The target is a DUF1476 domain-containing protein from Rhodospirillales.

Target sequence: MSNSFNDREKAFESKFSHDQETDFKINARRNKLLGLWAAGKLGLSDDEADAYAQEVVKADFEEVGHDDVVRKVLADFTEKGIDISKHLIETELLKLTAVAREQVVSKE

Starting minibinder: SRRRRRRRRIRQRIFKVLVKPLYRARRIRRRLVRRVARAERDGEGDSEETRRDRRIIRILRAIMAVLLPHHLGSLEADEREAREDQ

Co-folded model of the target and the binder:
Amino acid sequence: MSNSFNDREKAFESKFSHDQETDFKINARRNKLLGLWAAGKLGLSDDEADAYAQEVVKADFEEVGHDDVVRKVLADFTEKGIDISKHLIETELLKLTAVAREQVVSKE
Amino acid sequence: SRRRRRRRRIRQRIFKVLVKPLYRARRIRRRLVRRVARAERDGEGDSEETRRDRRIIRILRAIMAVLLPHHLGSLEADEREAREDQ
């Protein structure tokens, strides 16, 4: 009996690590897409929209709780007087998660 | 195809050294921040355990500040490469 147990364990660990990488890529891509969507609502130019989207991606790493990017976008909308609810932002994020998944998975 | 395989190996190394530790640090920091907030509500904000948690939060924040710009650069590089492959 050769090292069949080691071979299966290595295959499982490789697939598991790849799935984690894919999930992180989807997370980052979805946050960028949310930022671009929000930039459109804020009336930003193309260059400003790219910078804003980067700030939304950064927000995922700054603070408290599960809603860091939603909270940032909501705060920015509120500051500019844009009447878009937290629920609507969350709904858009869910839709963009599917879009991000397709974009990340299609490159693999 | 040798170029594509080399790029894949480089991205895997970047994931292990940069991306995975960054997201792990984020997860741990969020857990500690919630724990500190709970301790403050419970009147234990000055305990040695809570002070230790605050120190760890500061360390994790510093680590993430170092790693995050590289992660953002990696995302931009991946996006540029995808456009070139179309």

Every structure and outcome here is a prediction, with no laboratory measurement of binding behind it.

Q: Binder R11, on the first helix, only grazes target E21. What does R11→V do?

A: It is predicted to destabilize the complex, so the starting design remains the running best. The variant cannot be placed reliably on the target. So faint a contact hardly explains that, though valine's poor fit in helices may contribute.

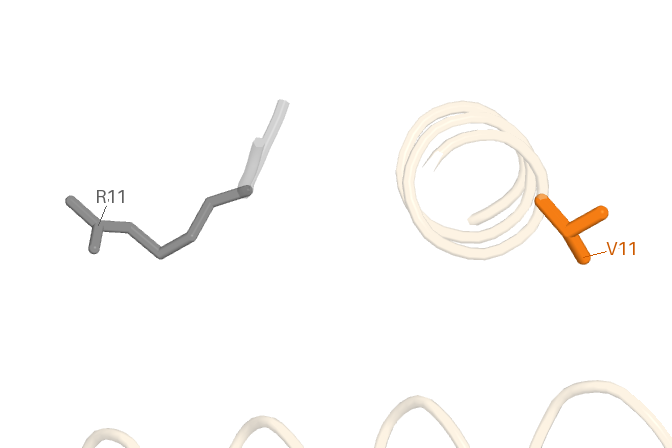
R11→V on the earlier design's pose, with the old side chain gray and the new one orange; target residues, blue in these close-ups, are too distant to appear. These views use one predicted model apiece and draw its polar contacts as dashes; the description keeps to bonds found in a majority of the models.

Q: On the binder's second helix, D78 brushes target K107. How does the longer acid of D78→E fare?

A: The predicted effect is positive, and E78 joins the running best. It lightly contacts target K25, while binder R29 gains a salt bridge to target E63 and binder R30 loses one to target D60. Glutamate's greater comfort in a helix may matter more than its faint new contact.

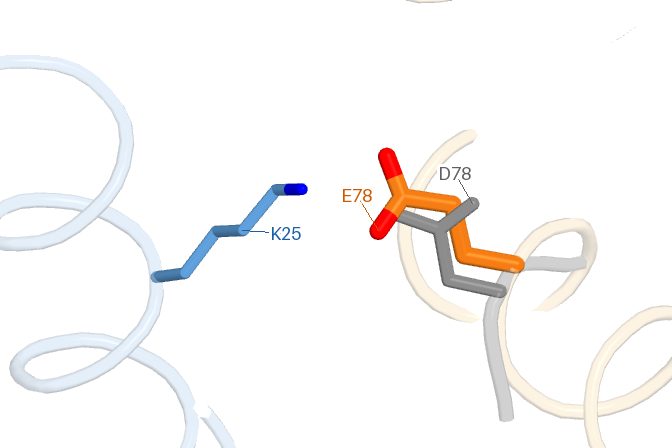
D78→E beside target K25.

Q: Binder R61 lies against target E63 and forms a salt bridge with it. What happens with R61→K, which keeps the charge?

A: This mutation is expected to hurt, and R61 stays. The lysine finds no lasting partner, and binder Y23 loses its hydrogen bond to target N27. Arginine's reach and broad charged tip probably serve this site in a way that charge alone cannot.

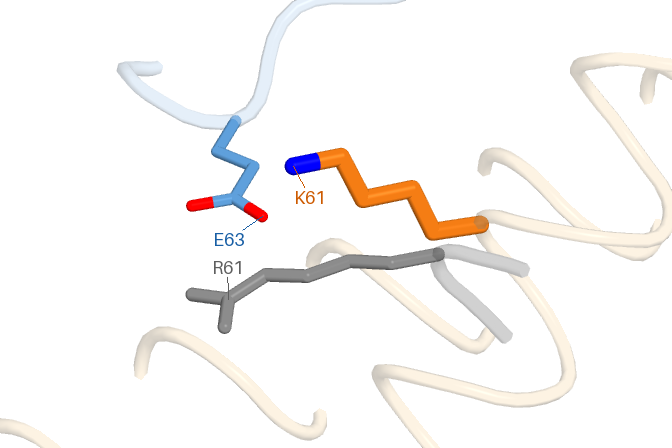
R61→K with target E63.

Q: Binder V33 also rests against target E63. What comes of placing a positive charge there with V33→R?

A: The change is computed to be unfavorable and is dropped. R33 keeps the contact and adds a hydrogen bond to the backbone of target E63, but binder R30 rearranges, trading its salt bridge with target D68 for one with D60. The long side chain may disturb its neighbors more than the new bond is worth.

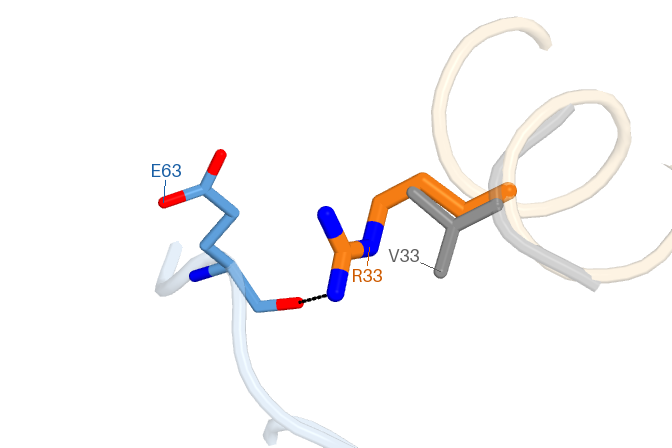
V33→R next to target E63.

Q: Binder L22 touches target F61, binder V33 touches target E63, and binder G73 has no regular partner. What about L22→F/V33→R/G73→A?

A: Together they are predicted to destabilize the complex severely, and none is kept. No dependable binding arrangement emerges. V33→R was unfavorable alone, but this step cannot apportion the larger loss.

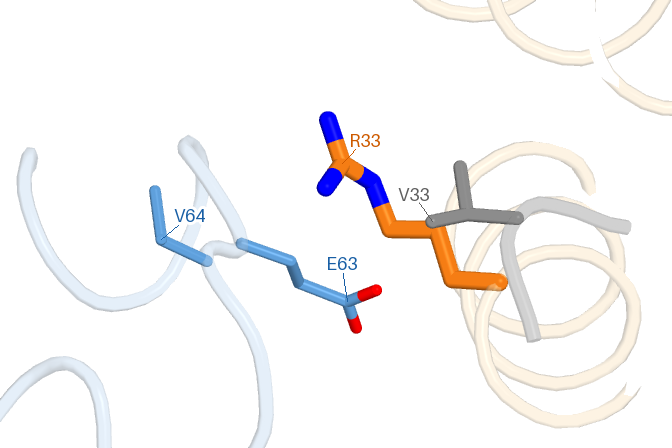
V33→R from the combined mutation, with target E63 and V64.

Q: Binder D42 sits on the first helix without a lasting target contact. Does D42→G matter?

A: The predicted effect is neutral, and the running best keeps D42. Glycine makes no contact either, which suggests that this position contributes little to the interface.

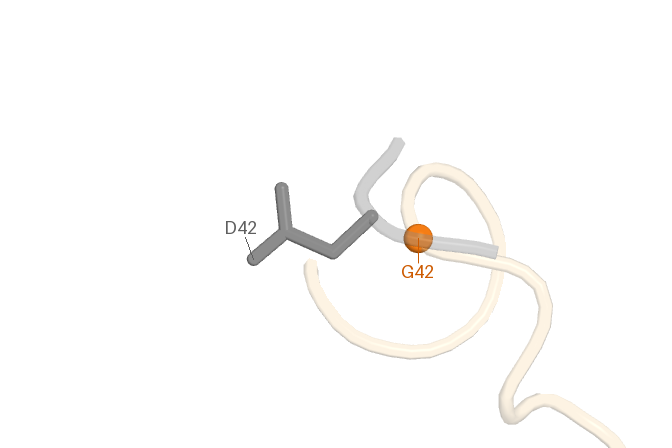
D42→G, with no target residue near enough to draw.

Q: Binder L22 meets target F61, binder L72 lies along target Q54, V57 and K58, and binder L75 covers target A28. What follows from L22→E/L72→K/L75→I?

A: The set is expected to hurt badly and is discarded. The binder no longer settles into a credible position. A likely cause is the cost of burying charges where leucines made nonpolar contacts, although no mutation is tested alone.

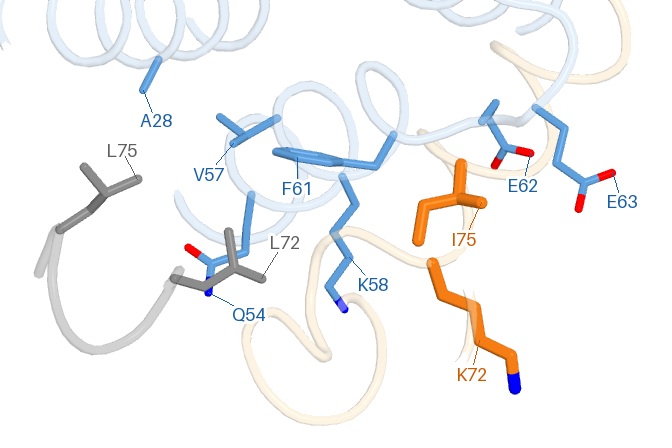
L72→K and L75→I on the earlier pose, with target residues including A28, Q54, V57 and K58.

Q: Binder E76 hydrogen-bonds to target Q54. What does shortening it with E76→D do?

A: The computed result is essentially unchanged, so E76 stays. Aspartate only skims target Q54, suggesting that the hydrogen bond is worth little, perhaps because water can replace it.

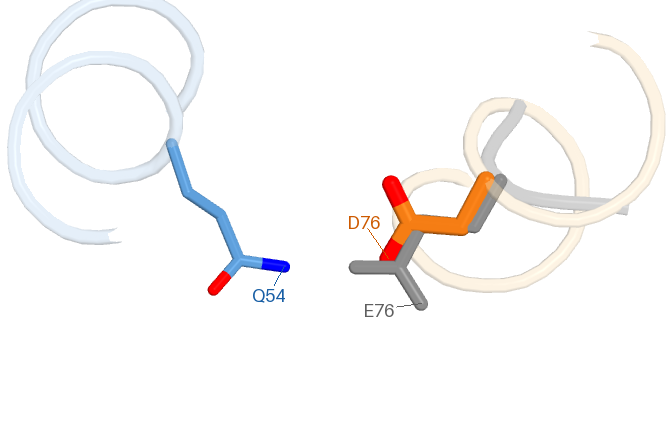
E76→D near target Q54.

Q: Binder L22, Y23 and L68 gather around target F61, and the tyrosine also touches target F24 and hydrogen-bonds to target N27. How does L22→D/Y23→R/L68→I turn out?

A: It is computed to be highly unfavorable, leaving the running best as it is. There is no trustworthy bound structure to inspect. Aspartate and arginine are plausibly poor replacements around the target's aromatic rings, and isoleucine's different shape could add to the trouble.

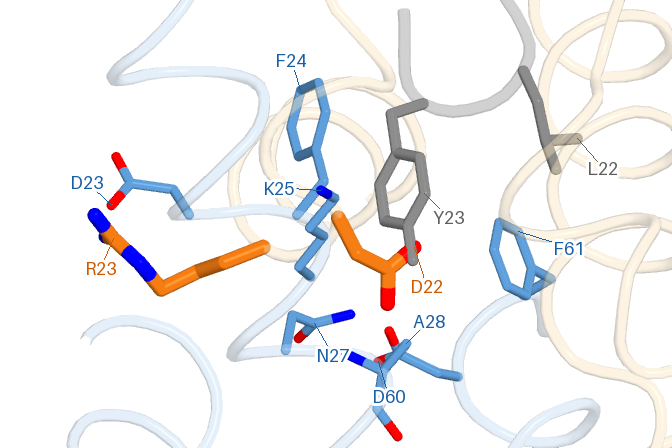
Y23→R and L22→D on the earlier pose, with target residues including F24, N27 and F61.

Q: Binder P21 has no settled target contact, while binder L22 and H71 both touch target F61. What is the effect of P21→F/L22→F/H71→I?

A: This step is predicted to stabilize the complex greatly, and all three mutations enter the running best. The binder shifts: its F22 lies against target F61, its I71 meets target F24, and its Y23 leaves target F61 and N27 for Q20. F21 still has no partner, but removing a proline may steady the first helix. Better nonpolar packing could also contribute. No single mutation can take the credit, and L22→F was also part of an earlier, strongly unfavorable set.

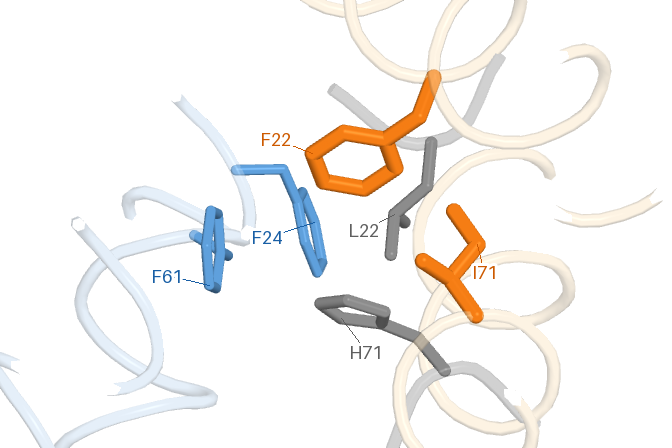
L22→F and H71→I with target F24 and F61.

Q: With binder F22 now against target F61, what does F22→M change?

A: The predicted effect is negative, and phenylalanine stays. Methionine still reaches target F61, but binder R26 loses its salt bridge to target E63. A rigid ring may hold this region in place better than a flexible chain.

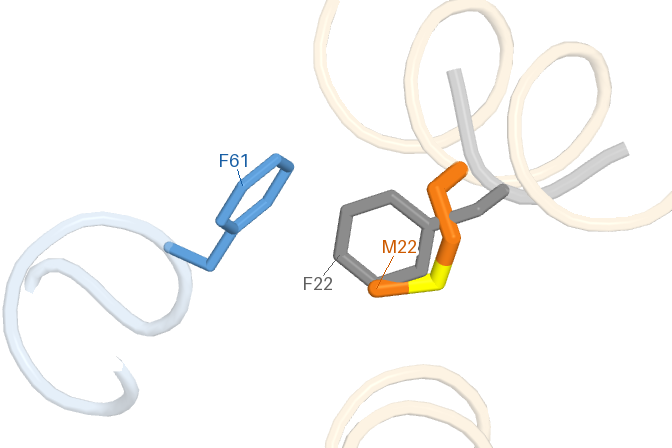
F22→M beside target F61.

Q: Binder R26 and R30 form salt bridges with target E63, and binder E79 forms one with target R29. What happens under R26→Y/R30→M/E79→I?

A: A strongly negative effect is predicted, so the set is dropped. The binder moves, with Y26 against target F61, M30 just reaching target V64, and I79 against target R29. These contacts apparently fail to make up for the lost charge pairing, though the individual costs are unknown.

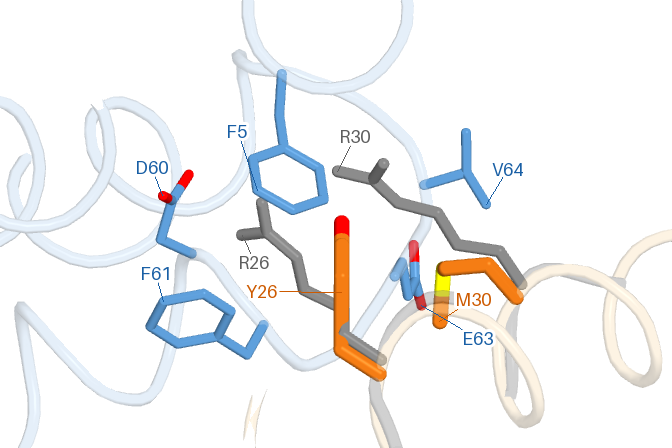
R26→Y and R30→M, with the old binder laid onto the new pose, near target D60, F61, E63 and V64.

Q: Binder F22 presents a plain aromatic ring to target F61. What if F22→Y adds a hydroxyl?

A: That is expected to hurt, and the running best keeps F22. Tyrosine touches target F24 and F61 and hydrogen-bonds to the latter's backbone. However, binder L68 loses target F24, and binder R26 loses its salt bridge to target E63. Accommodating the hydroxyl may cost the neighbors more than it returns.

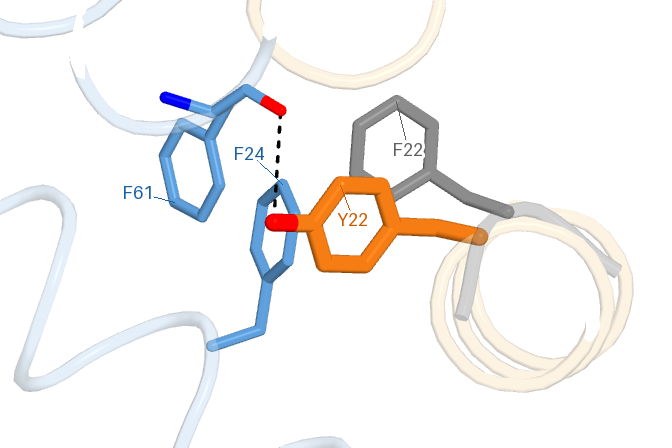
F22→Y with target F24 and F61.

Q: Binder F22 contacts target F61, binder R29 hydrogen-bonds to the backbone of target E62, and binder L75 leans on target K25. Where does F22→L/R29→A/L75→M lead?

A: The combination is computed to be unfavorable and is not adopted. L22 touches target F24 and F61, M75 spreads over target F24, K25 and A28, and A29 has no stable partner. Binder R26 and R30 lose their salt bridges to target E63. Losing the ring at position 22 may contribute, as F22→M suggests.

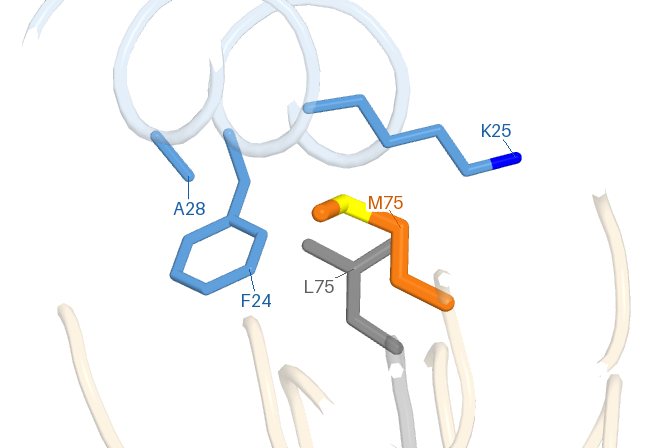
L75→M among target F24, K25 and A28.

Q: Binder L72 sits against target F24 and V57. How does the complex respond to L72→P?

A: Proline is predicted to destabilize it sharply, so L72 stays. No convincing placement is found. Proline lacks the backbone hydrogen that a helix needs, so it probably distorts the second helix while also removing leucine's nonpolar contacts.

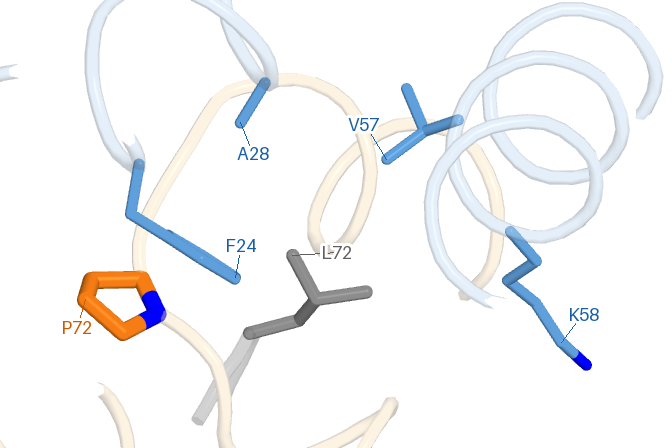
L72→P on the earlier pose, with target F24, A28, V57 and K58.

Q: Binder V19 nestles against target Q20 and F24. What does V19→S bring?

A: It is expected to hurt a great deal and is rejected. Serine still touches target F24 but loses Q20, and binder L68 and L72 both lose contact with target F24. The valine seems to support a nonpolar cluster spanning both helices, which a small polar residue cannot maintain.

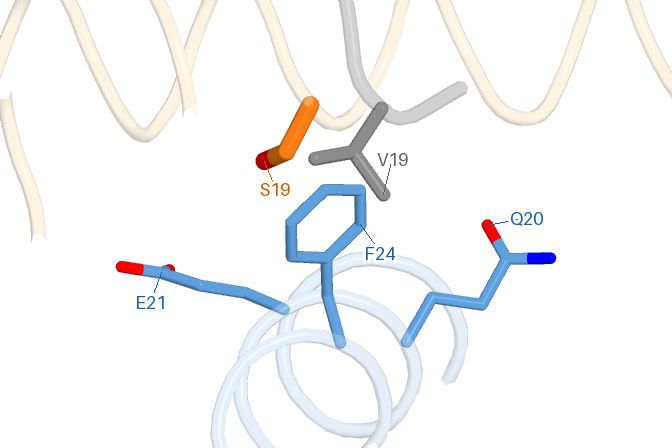
V19→S with target Q20, E21 and F24.

Q: Binder F15 spans target E21, F24 and K25. What is the result of F15→L?

A: The mutation is computed to be unfavorable, and F15 remains. Leucine keeps only target E21. Binder E78 gains a salt bridge to target K25 but also comes close to the like charge of target E21. The ring's breadth is probably what this site needs.

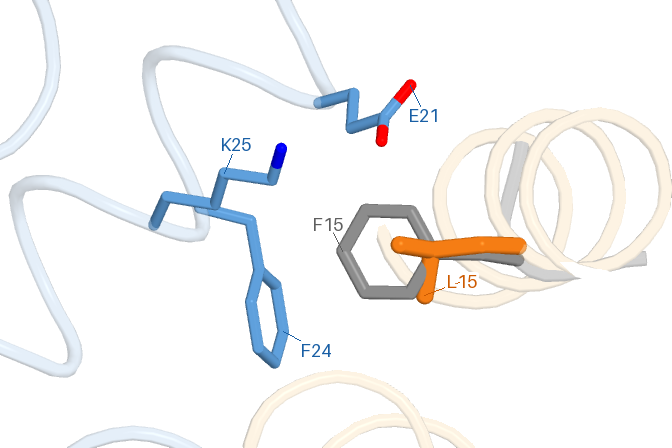
F15→L with target E21, F24 and K25.

Q: Binder L68 sits among target F24, K58, F61 and E62, binder L75 touches target K25, and binder E79 pairs with target R29. What does L68→Q/L75→M/E79→Y do?

A: The predicted effect is large and negative, and nothing is carried forward. The binder's position becomes uncertain. Polar glutamine between the target's aromatic rings is a reasonable suspect, but the lost charge at position 79 or the methionine may share the blame.

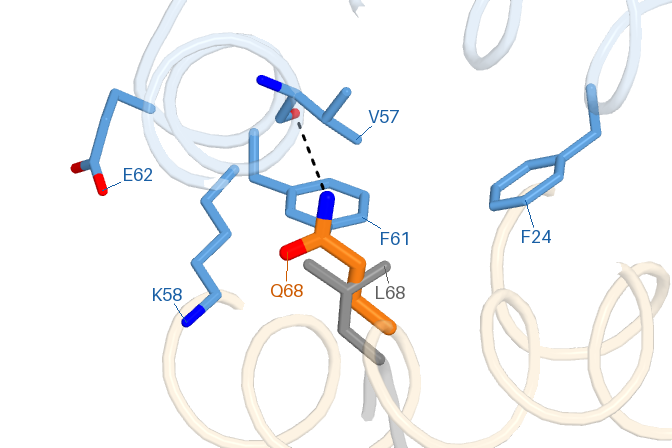
L68→Q with target F24, V57, K58, F61 and E62.

Q: Binder R29 hydrogen-bonds to the backbone of target E62. What does R29→A do by itself?

A: It is expected to help, and A29 joins the running best. Alanine fits against V64 in the target's loop, as does binder R30. Binder R26 and R30 give up their salt bridges to target E63 and instead hydrogen-bond to the backbone of target F61 and E63, respectively. The smaller side chain may let the loop settle closer. This also suggests that the earlier loss with F22→L/R29→A/L75→M came from the other mutations or from the combination.

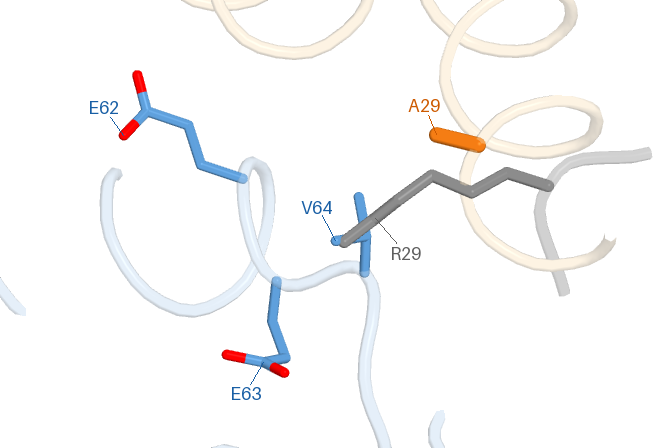
R29→A with target E62, E63 and V64.

The best design overall carries P21→F/L22→F/R29→A/H71→I/D78→E. It is computed to be far more favorable than the start, with a confidently predicted interface.

Final sequence: SRRRRRRRRIRQRIFKVLVKFFYRARRIARRLVRRVARAERDGEGDSEETRRDRRIIRILRAIMAVLLPHILGSLEAEEREAREDQ

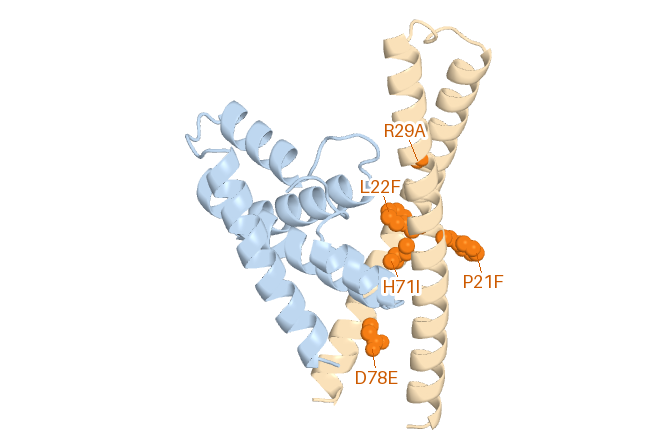
The final complex, with the target pale blue, the binder pale orange and the side chains that differ from the start as orange spheres.

So what does this target want? The predictions favor a nonpolar surface around target F24 and F61, supplied by both binder helices. Binder F15, V19, Y23, L68, I71, L72 and L75 surround target F24, while binder F22 and L68 meet target F61. Phenylalanine is preferred over leucine at binder position 15, and over methionine or tyrosine at 22. Position 19 does much better with valine than with serine, and the best design has aliphatic side chains at 68, 71, 72 and 75.

Near the target's E63 and V64 loop, the predictions favor a small residue at binder position 29, valine over arginine at 33, and arginine over lysine at 61. Binder arginines 26 and 30 supply hydrogen bonds to the target's backbone, though they were only changed as part of a group. At the edge of the site, binder position 78 does better with glutamate than with aspartate.

The predictions argue against proline within the helices, against charged or small polar residues in the nonpolar cluster, and against stripping several flanking charges at once. They also counsel caution about gaining a hydrogen bond when it unsettles the contacts around it.